The target is an aldehyde-activating protein from Sphingomonadaceae.

Target sequence: MTDQHEGGCLCGAIRYAFTGDPLVTGLCHCRHCQRQSGAPFSVVSGVEDARLTVHGTPKTYVDSSDSGHPVYRLFCAECGSPLISRLAAMPGLSFIKAGTLDQPGLWRPAFEVYCERSWPWLPALAEVRYPLSNAGASE

Starting minibinder sequence: GKIKDQKLSDLKVFFYIKVKDGNKTYYFLIERKPDGTYELFDTANSKRIILTEEELEKIEDYEVIPIDFG

Computed backbone of the complex, before any changes:
Amino acid sequence: MTDQHEGGCLCGAIRYAFTGDPLVTGLCHCRHCQRQSGAPFSVVSGVEDARLTVHGTPKTYVDSSDSGHPVYRLFCAECGSPLISRLAAMPGLSFIKAGTLDQPGLWRPAFEVYCERSWPWLPALAEVRYPLSNAGASE
Amino acid sequence: GKIKDQKLSDLKVFFYIKVKDGNKTYYFLIERKPDGTYELFDTANSKRIILTEEELEKIEDYEVIPIDFG
């Protein structure tokens, strides 16, 4: 039996669901993730769009990235919760902000990116760590 | 961007590639498993392929796409 996972924004206007484990869970220290989340990093779980159902209508902020490809940041316009990020360079994937899951601690990050931007009092949280994006050398 | 002079097997645990095969383009999320094999997930078609390192290194005409949120 494959488990269904659900989450949503703070106010409940946006809900999502998917079945089974995410394809990947990672941790990003980039400044855009820090500013959008109001936290030291985002934990994101990647799920293919075909497995993800979204109820309600998130608002999209079109952001940029170091690689020059757009980042679509979906959030709740009523309460501000960041929910999902989609990378234009990775069609067919949605990255769930893991803190919005009803059970947020299920999946450990397999890697950390933009560790150069990590706050100095944070320990390493995953064995594989990259100074910048995961296209560069790992630490 | 493409990592110069780097083999796919030199990349660590997770990476994402765009592969051109004639006029078709494929996208794979790739995980290196503890047993040394590679799981390639075709994100558009939700299909999974398991390759050995030798089979992985036969992939040509690809670009490594960074997981880059900013």

All structures and shifts in binding described here come from computation, not measurement.

The first mutant carries L29V, and its predicted affinity is about the same as that of the starting design, which remains the reference. On the binder's second strand, Leu29 rests against the target's Leu23 and Val24. The shorter valine reaches only Leu23, so the second contact seems dispensable here.

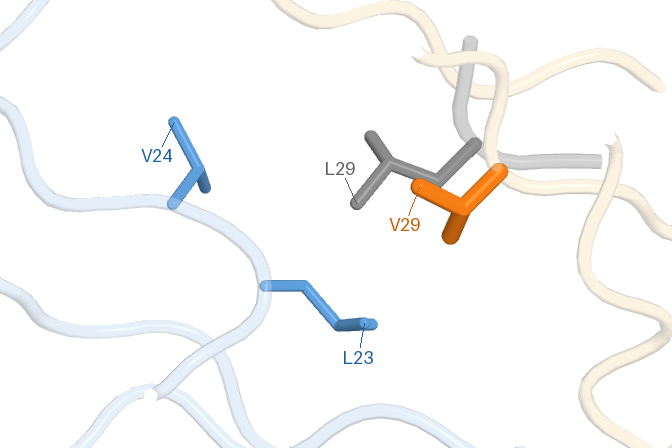
L29V beside target Leu23 and Val24, with the old side chain in gray, the new one in orange and target residues in blue. Only one of the repeated predictions is pictured each time, with dashes for its possible hydrogen bonds; the discussion ignores those that don't recur across predictions.

Pairing V13G with F14N also leaves predicted affinity roughly level. In a binder loop, glycine gives up valine's contact with target Val128. On the first strand, asparagine loses target Ala110 and Phe111 but keeps Val24 and a backbone hydrogen bond to Asn134. A new backbone bond from binder Lys12 to target Tyr130 may compensate.

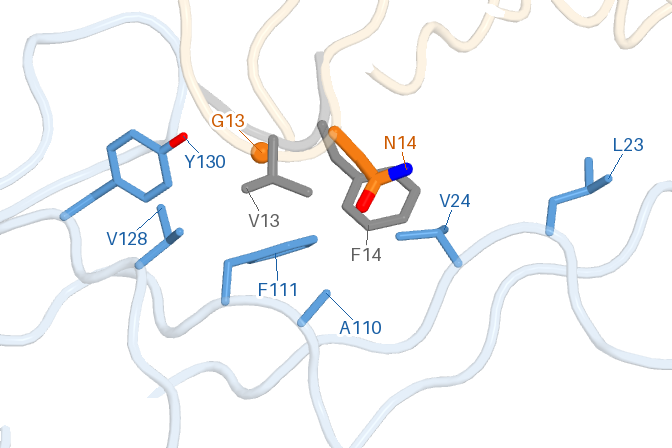
V13G and F14N with target Val24, Ala110, Phe111, Val128 and Tyr130.

With L29K and F41P, predicted affinity decreases sharply. Binder Leu29 and Phe41, on the third strand, both touch the target's nonpolar Leu23 in the reference, but the mutant cannot be placed reliably. Burying a charge is costly and proline disrupts strands, so either change could be responsible.

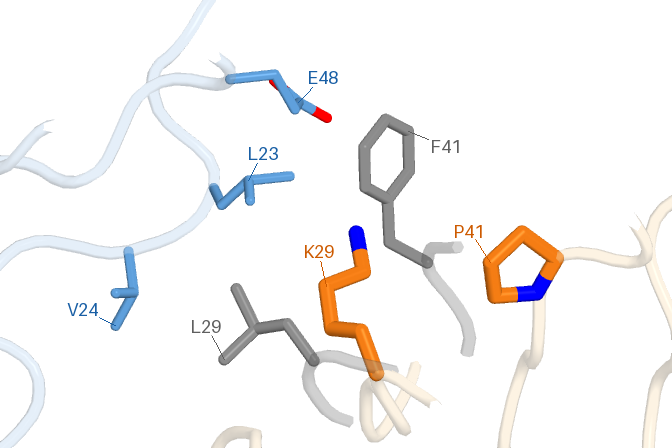
L29K and F41P near target Leu23, Val24 and Glu48.

I67F increases predicted affinity and becomes the reference. In the binder's C-terminal loop, Ile67 lies against target Met90, Phe111 and Asn134, with a backbone hydrogen bond to the last. Phenylalanine keeps all of this and also reaches target Phe95, suggesting that a larger ring fills this mostly hydrophobic site better.

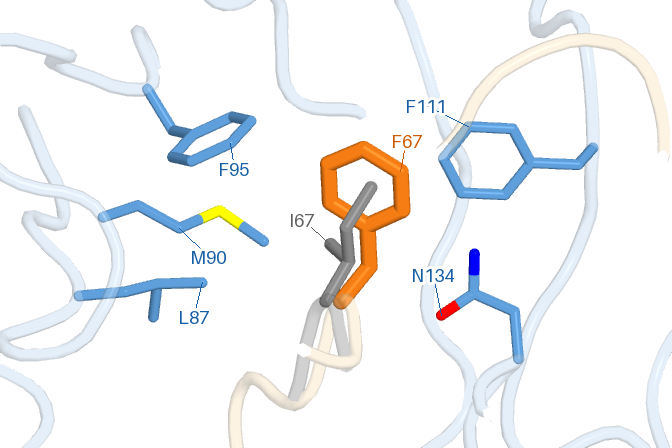
I67F among target Met90, Phe95, Phe111 and Asn134.

Next come I3N and F41V; predicted affinity increases, and both are carried forward. Binder position 3 makes no lasting target contact in either form. Val41 still touches target Leu23 but drops the ring's contact with Glu48, which now hydrogen-bonds to binder Ser46. The smaller side chain may let the surfaces settle together, though neither change is tested alone.

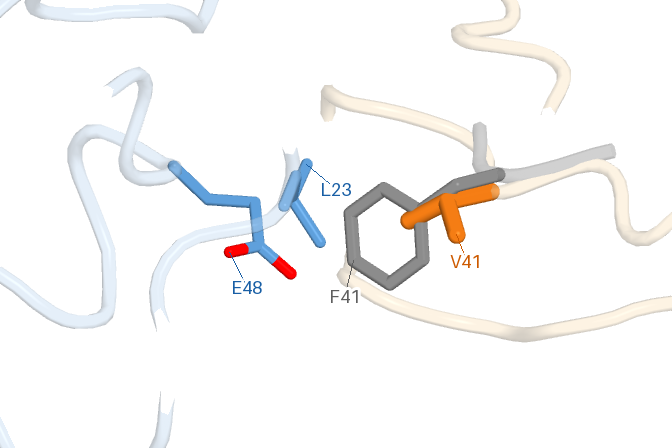
F41V next to target Leu23 and Glu48.

V41K brings a large decrease in predicted affinity. Lysine preserves the contact with target Leu23 and even hydrogen-bonds to its backbone, but binder Tyr16 and Thr43 both lose their bonds to the backbone of target Pro91. A long, charged side chain beside a nonpolar patch plausibly costs more than one new bond repays.

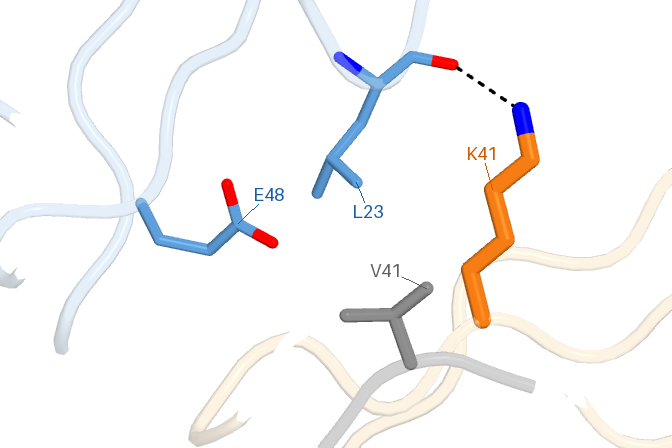
V41K with target Leu23 and Glu48.

Predicted affinity decreases when L29M is combined with V41Y. Binder Met29 keeps target Val24 but loses Leu23, while Tyr41 touches Leu23 and hydrogen-bonds to target Glu48. The same two bonds to target Pro91 disappear again, hinting that bulk at position 41 shifts the binder, although the methionine may share the blame.

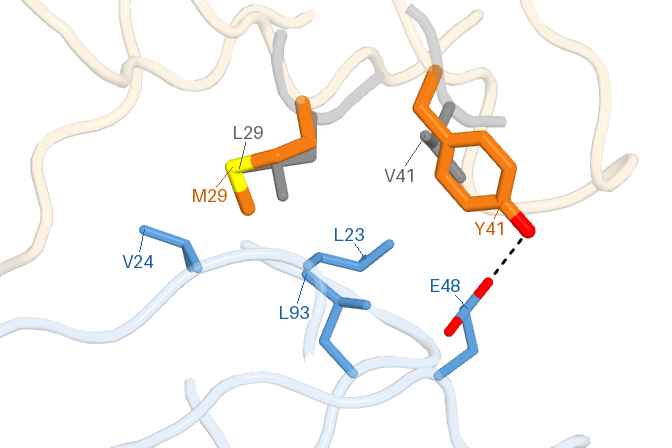
L29M and V41Y alongside target Leu23, Val24 and Glu48.

The mutant with K12M and P66I, both in loops, also shows decreased predicted affinity. Binder Lys12 touches target Val128 and hydrogen-bonds to Ser138; methionine trades these for Phe111, Tyr130 and Asn134. Ile66 keeps proline's contact with target Ala135 and adds Ser133. Losing the hydrogen bond, or proline's rigidity, may outweigh the extra packing.

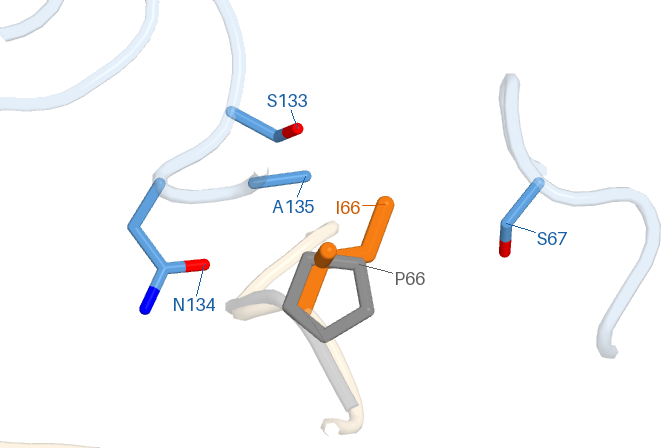
P66I near target Ser133, Asn134 and Ala135.

K12R with K20E makes little difference to predicted affinity, and neither is kept. Arginine, long and positive like lysine, reproduces the contacts with target Val128 and Ser138. The charge reversal at binder position 20 falls on a part of the first strand that does not engage the target.

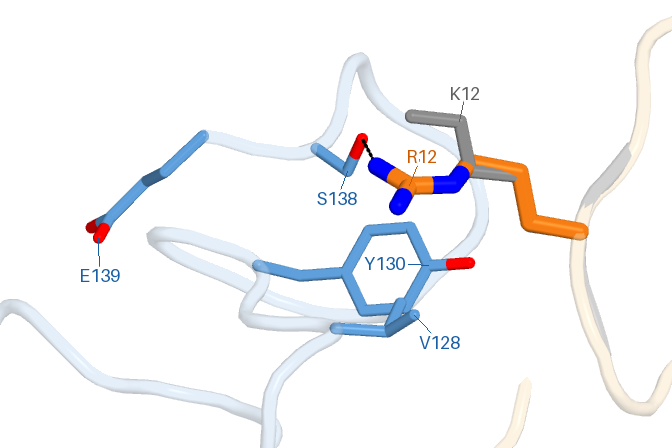
K12R with target Val128, Tyr130 and Ser138.

After the loop changes V13S and G22D, predicted affinity is again essentially unchanged. Binder Ser13 stays against target Val128 but loses Phe111, and position 22 has no persistent contact before or after. Together with the earlier glycine, this suggests that position 13 need not be hydrophobic.

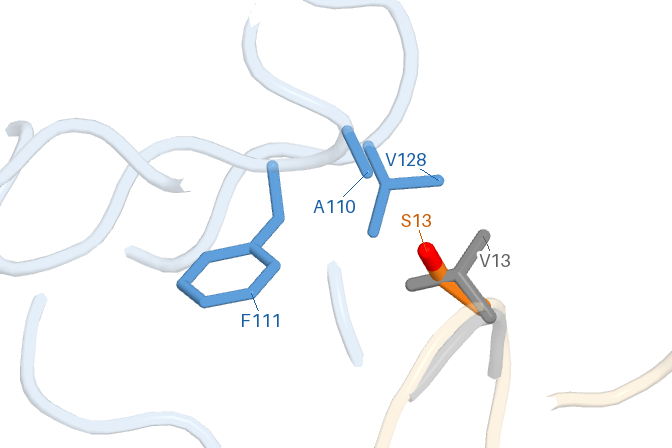
V13S beside target Phe111 and Val128.

On its own, F15N decreases predicted affinity. This first-strand binder residue only grazes target Asn134 in either form, so the contacts do not explain the result. One possibility is that phenylalanine supports the binder's own fold.

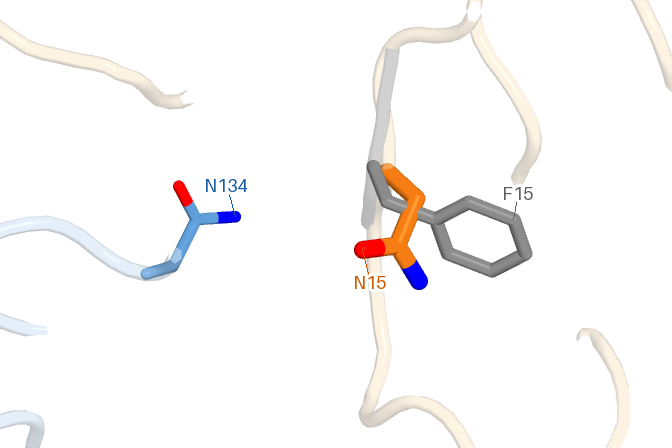
F15N and target Asn134.

L29F and A44V together increase predicted affinity, making this mutant the reference. Binder Phe29 presents a broader surface to the same target residues, Leu23 and Val24. In a binder loop, Val44 reaches target Pro91, where alanine had no stable contact. Both add nonpolar surface to the interface, and either could account for the gain.

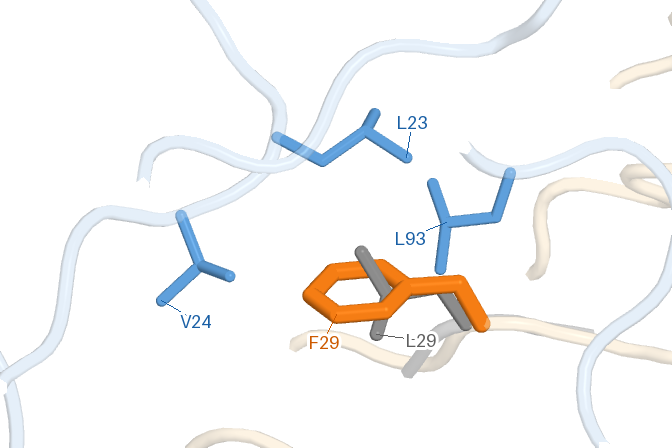
L29F with target Leu23, Val24 and Leu93.

A steep decrease in predicted affinity follows Y16W and P66D. On the binder's first strand, Tyr16 touches target Met90 and Leu93 and hydrogen-bonds to the Pro91 backbone. Tryptophan keeps Met90 and gains Phe111, but loses Leu93 and the bond. Binder Asp66 adds target Ser67 and Ser133 to the Ala135 contact, yet replaces a rigid residue with a charged one. Either change could be costly.

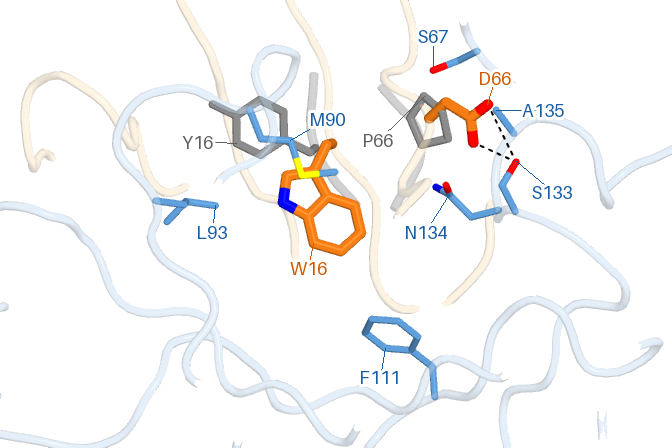
Y16W and P66D among target Ser67, Met90, Leu93, Phe111, Ser133 and Ala135.

Predicted affinity holds about steady with Q6M and K24R, so the reference stands. The binder's loop residue Gln6 only brushes target Gly136, and methionine finds no regular partner. Position 24, on the second strand, has none as lysine or arginine.

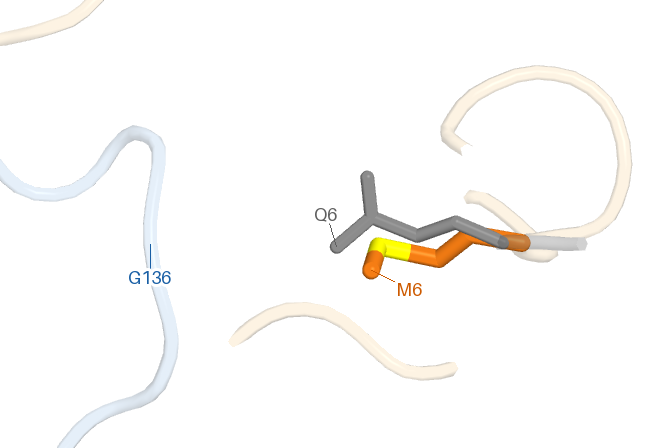
Q6M near target Gly136.

Combining N45A with F67L decreases predicted affinity. The binder's loop position 45 has no consistent target contact either way. Leu67 touches target Met90, Phe95 and Phe111 and retains the backbone bond to Asn134, but no longer packs against that residue. The current reference lacks the Phe95 contact, so the ring's overall fit may matter more than reaching Phe95, though an effect of N45A cannot be excluded.

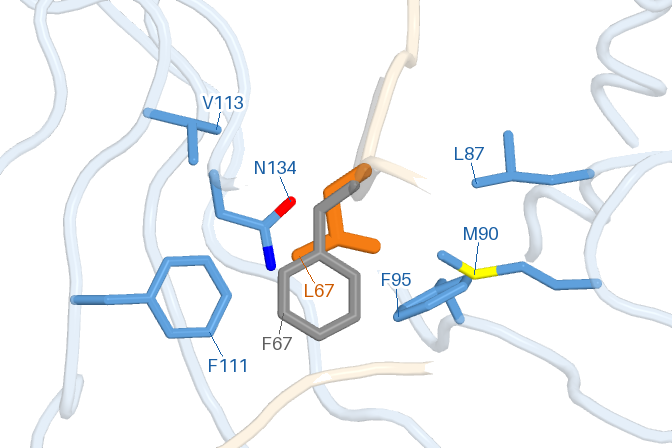
F67L among target Met90, Phe95, Phe111 and Asn134.

V44L plus G70N yields no appreciable shift in predicted affinity, and neither is adopted. Binder Leu44 meets target Pro91 just as valine does. At the binder's C-terminus, asparagine settles against target Cys30 and Tyr114, which glycine only skims. Meanwhile, binder Asp68 loses its hydrogen bonds to the backbones of target Asp66 and Ser67, perhaps cancelling any benefit.

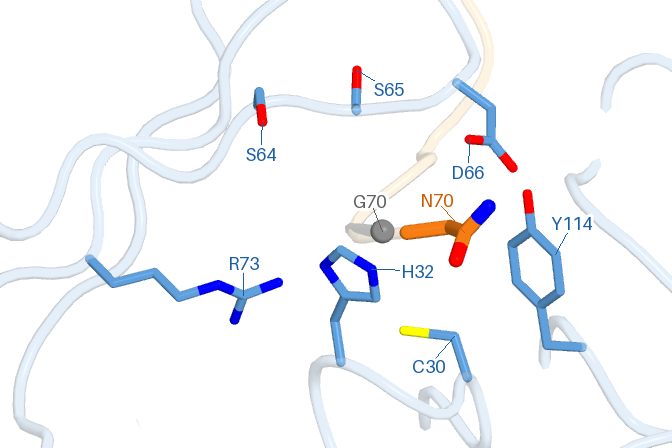
G70N with target Cys30, Asp66, Arg73 and Tyr114.

The best design overall carries I3N, L29F, F41V, A44V and I67F. Its predicted affinity is far higher than that of the starting design, and its interface is modelled with confidence.

Final sequence: GKNKDQKLSDLKVFFYIKVKDGNKTYYFFIERKPDGTYELVDTVNSKRIILTEEELEKIEDYEVIPFDFG

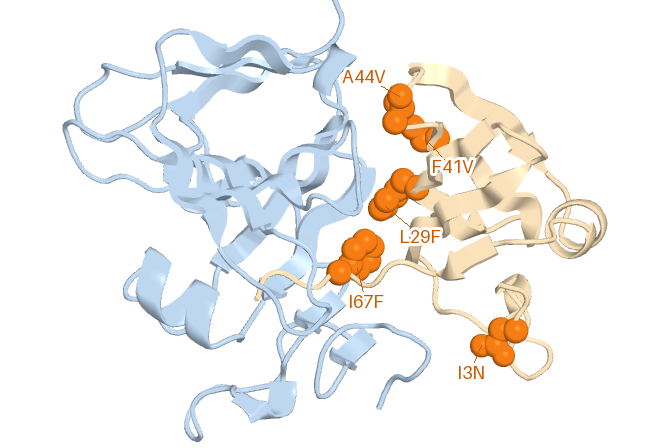
The final complex, with the target in pale blue, the binder in pale orange and side chains that differ from the start as orange spheres.

For this target, the predictions favor hydrophobic packing supported by hydrogen bonds to the target's backbone. The clearest preference is for phenylalanine at binder position 67, against target Met90, Phe111 and Asn134. Beside it, binder Asp68 bonds to target Asp66, Ser67 and Tyr114, and binder Phe69 nestles among target Cys28, Val44, Leu87 and Phe95, although neither position is varied.

Around target Leu23 and Val24, the favored binder residues are nonpolar: phenylalanine at 29 and a compact valine at 41. Target Pro91 is best served by binder Tyr16 and Thr43 bonding to its backbone, with valine or leucine at 44 alongside. Lysine or arginine suits binder position 12, and Phe15 is worth keeping despite its minimal contact.

The predictions argue against lysine at binder position 41 and, less certainly because they come in paired changes, against proline or tyrosine there, lysine at 29, tryptophan at 16 and replacing Pro66. Extra contacts alone are a poor guide: several mutants gain some while losing hydrogen bonding to target Pro91, and their predicted affinity decreases.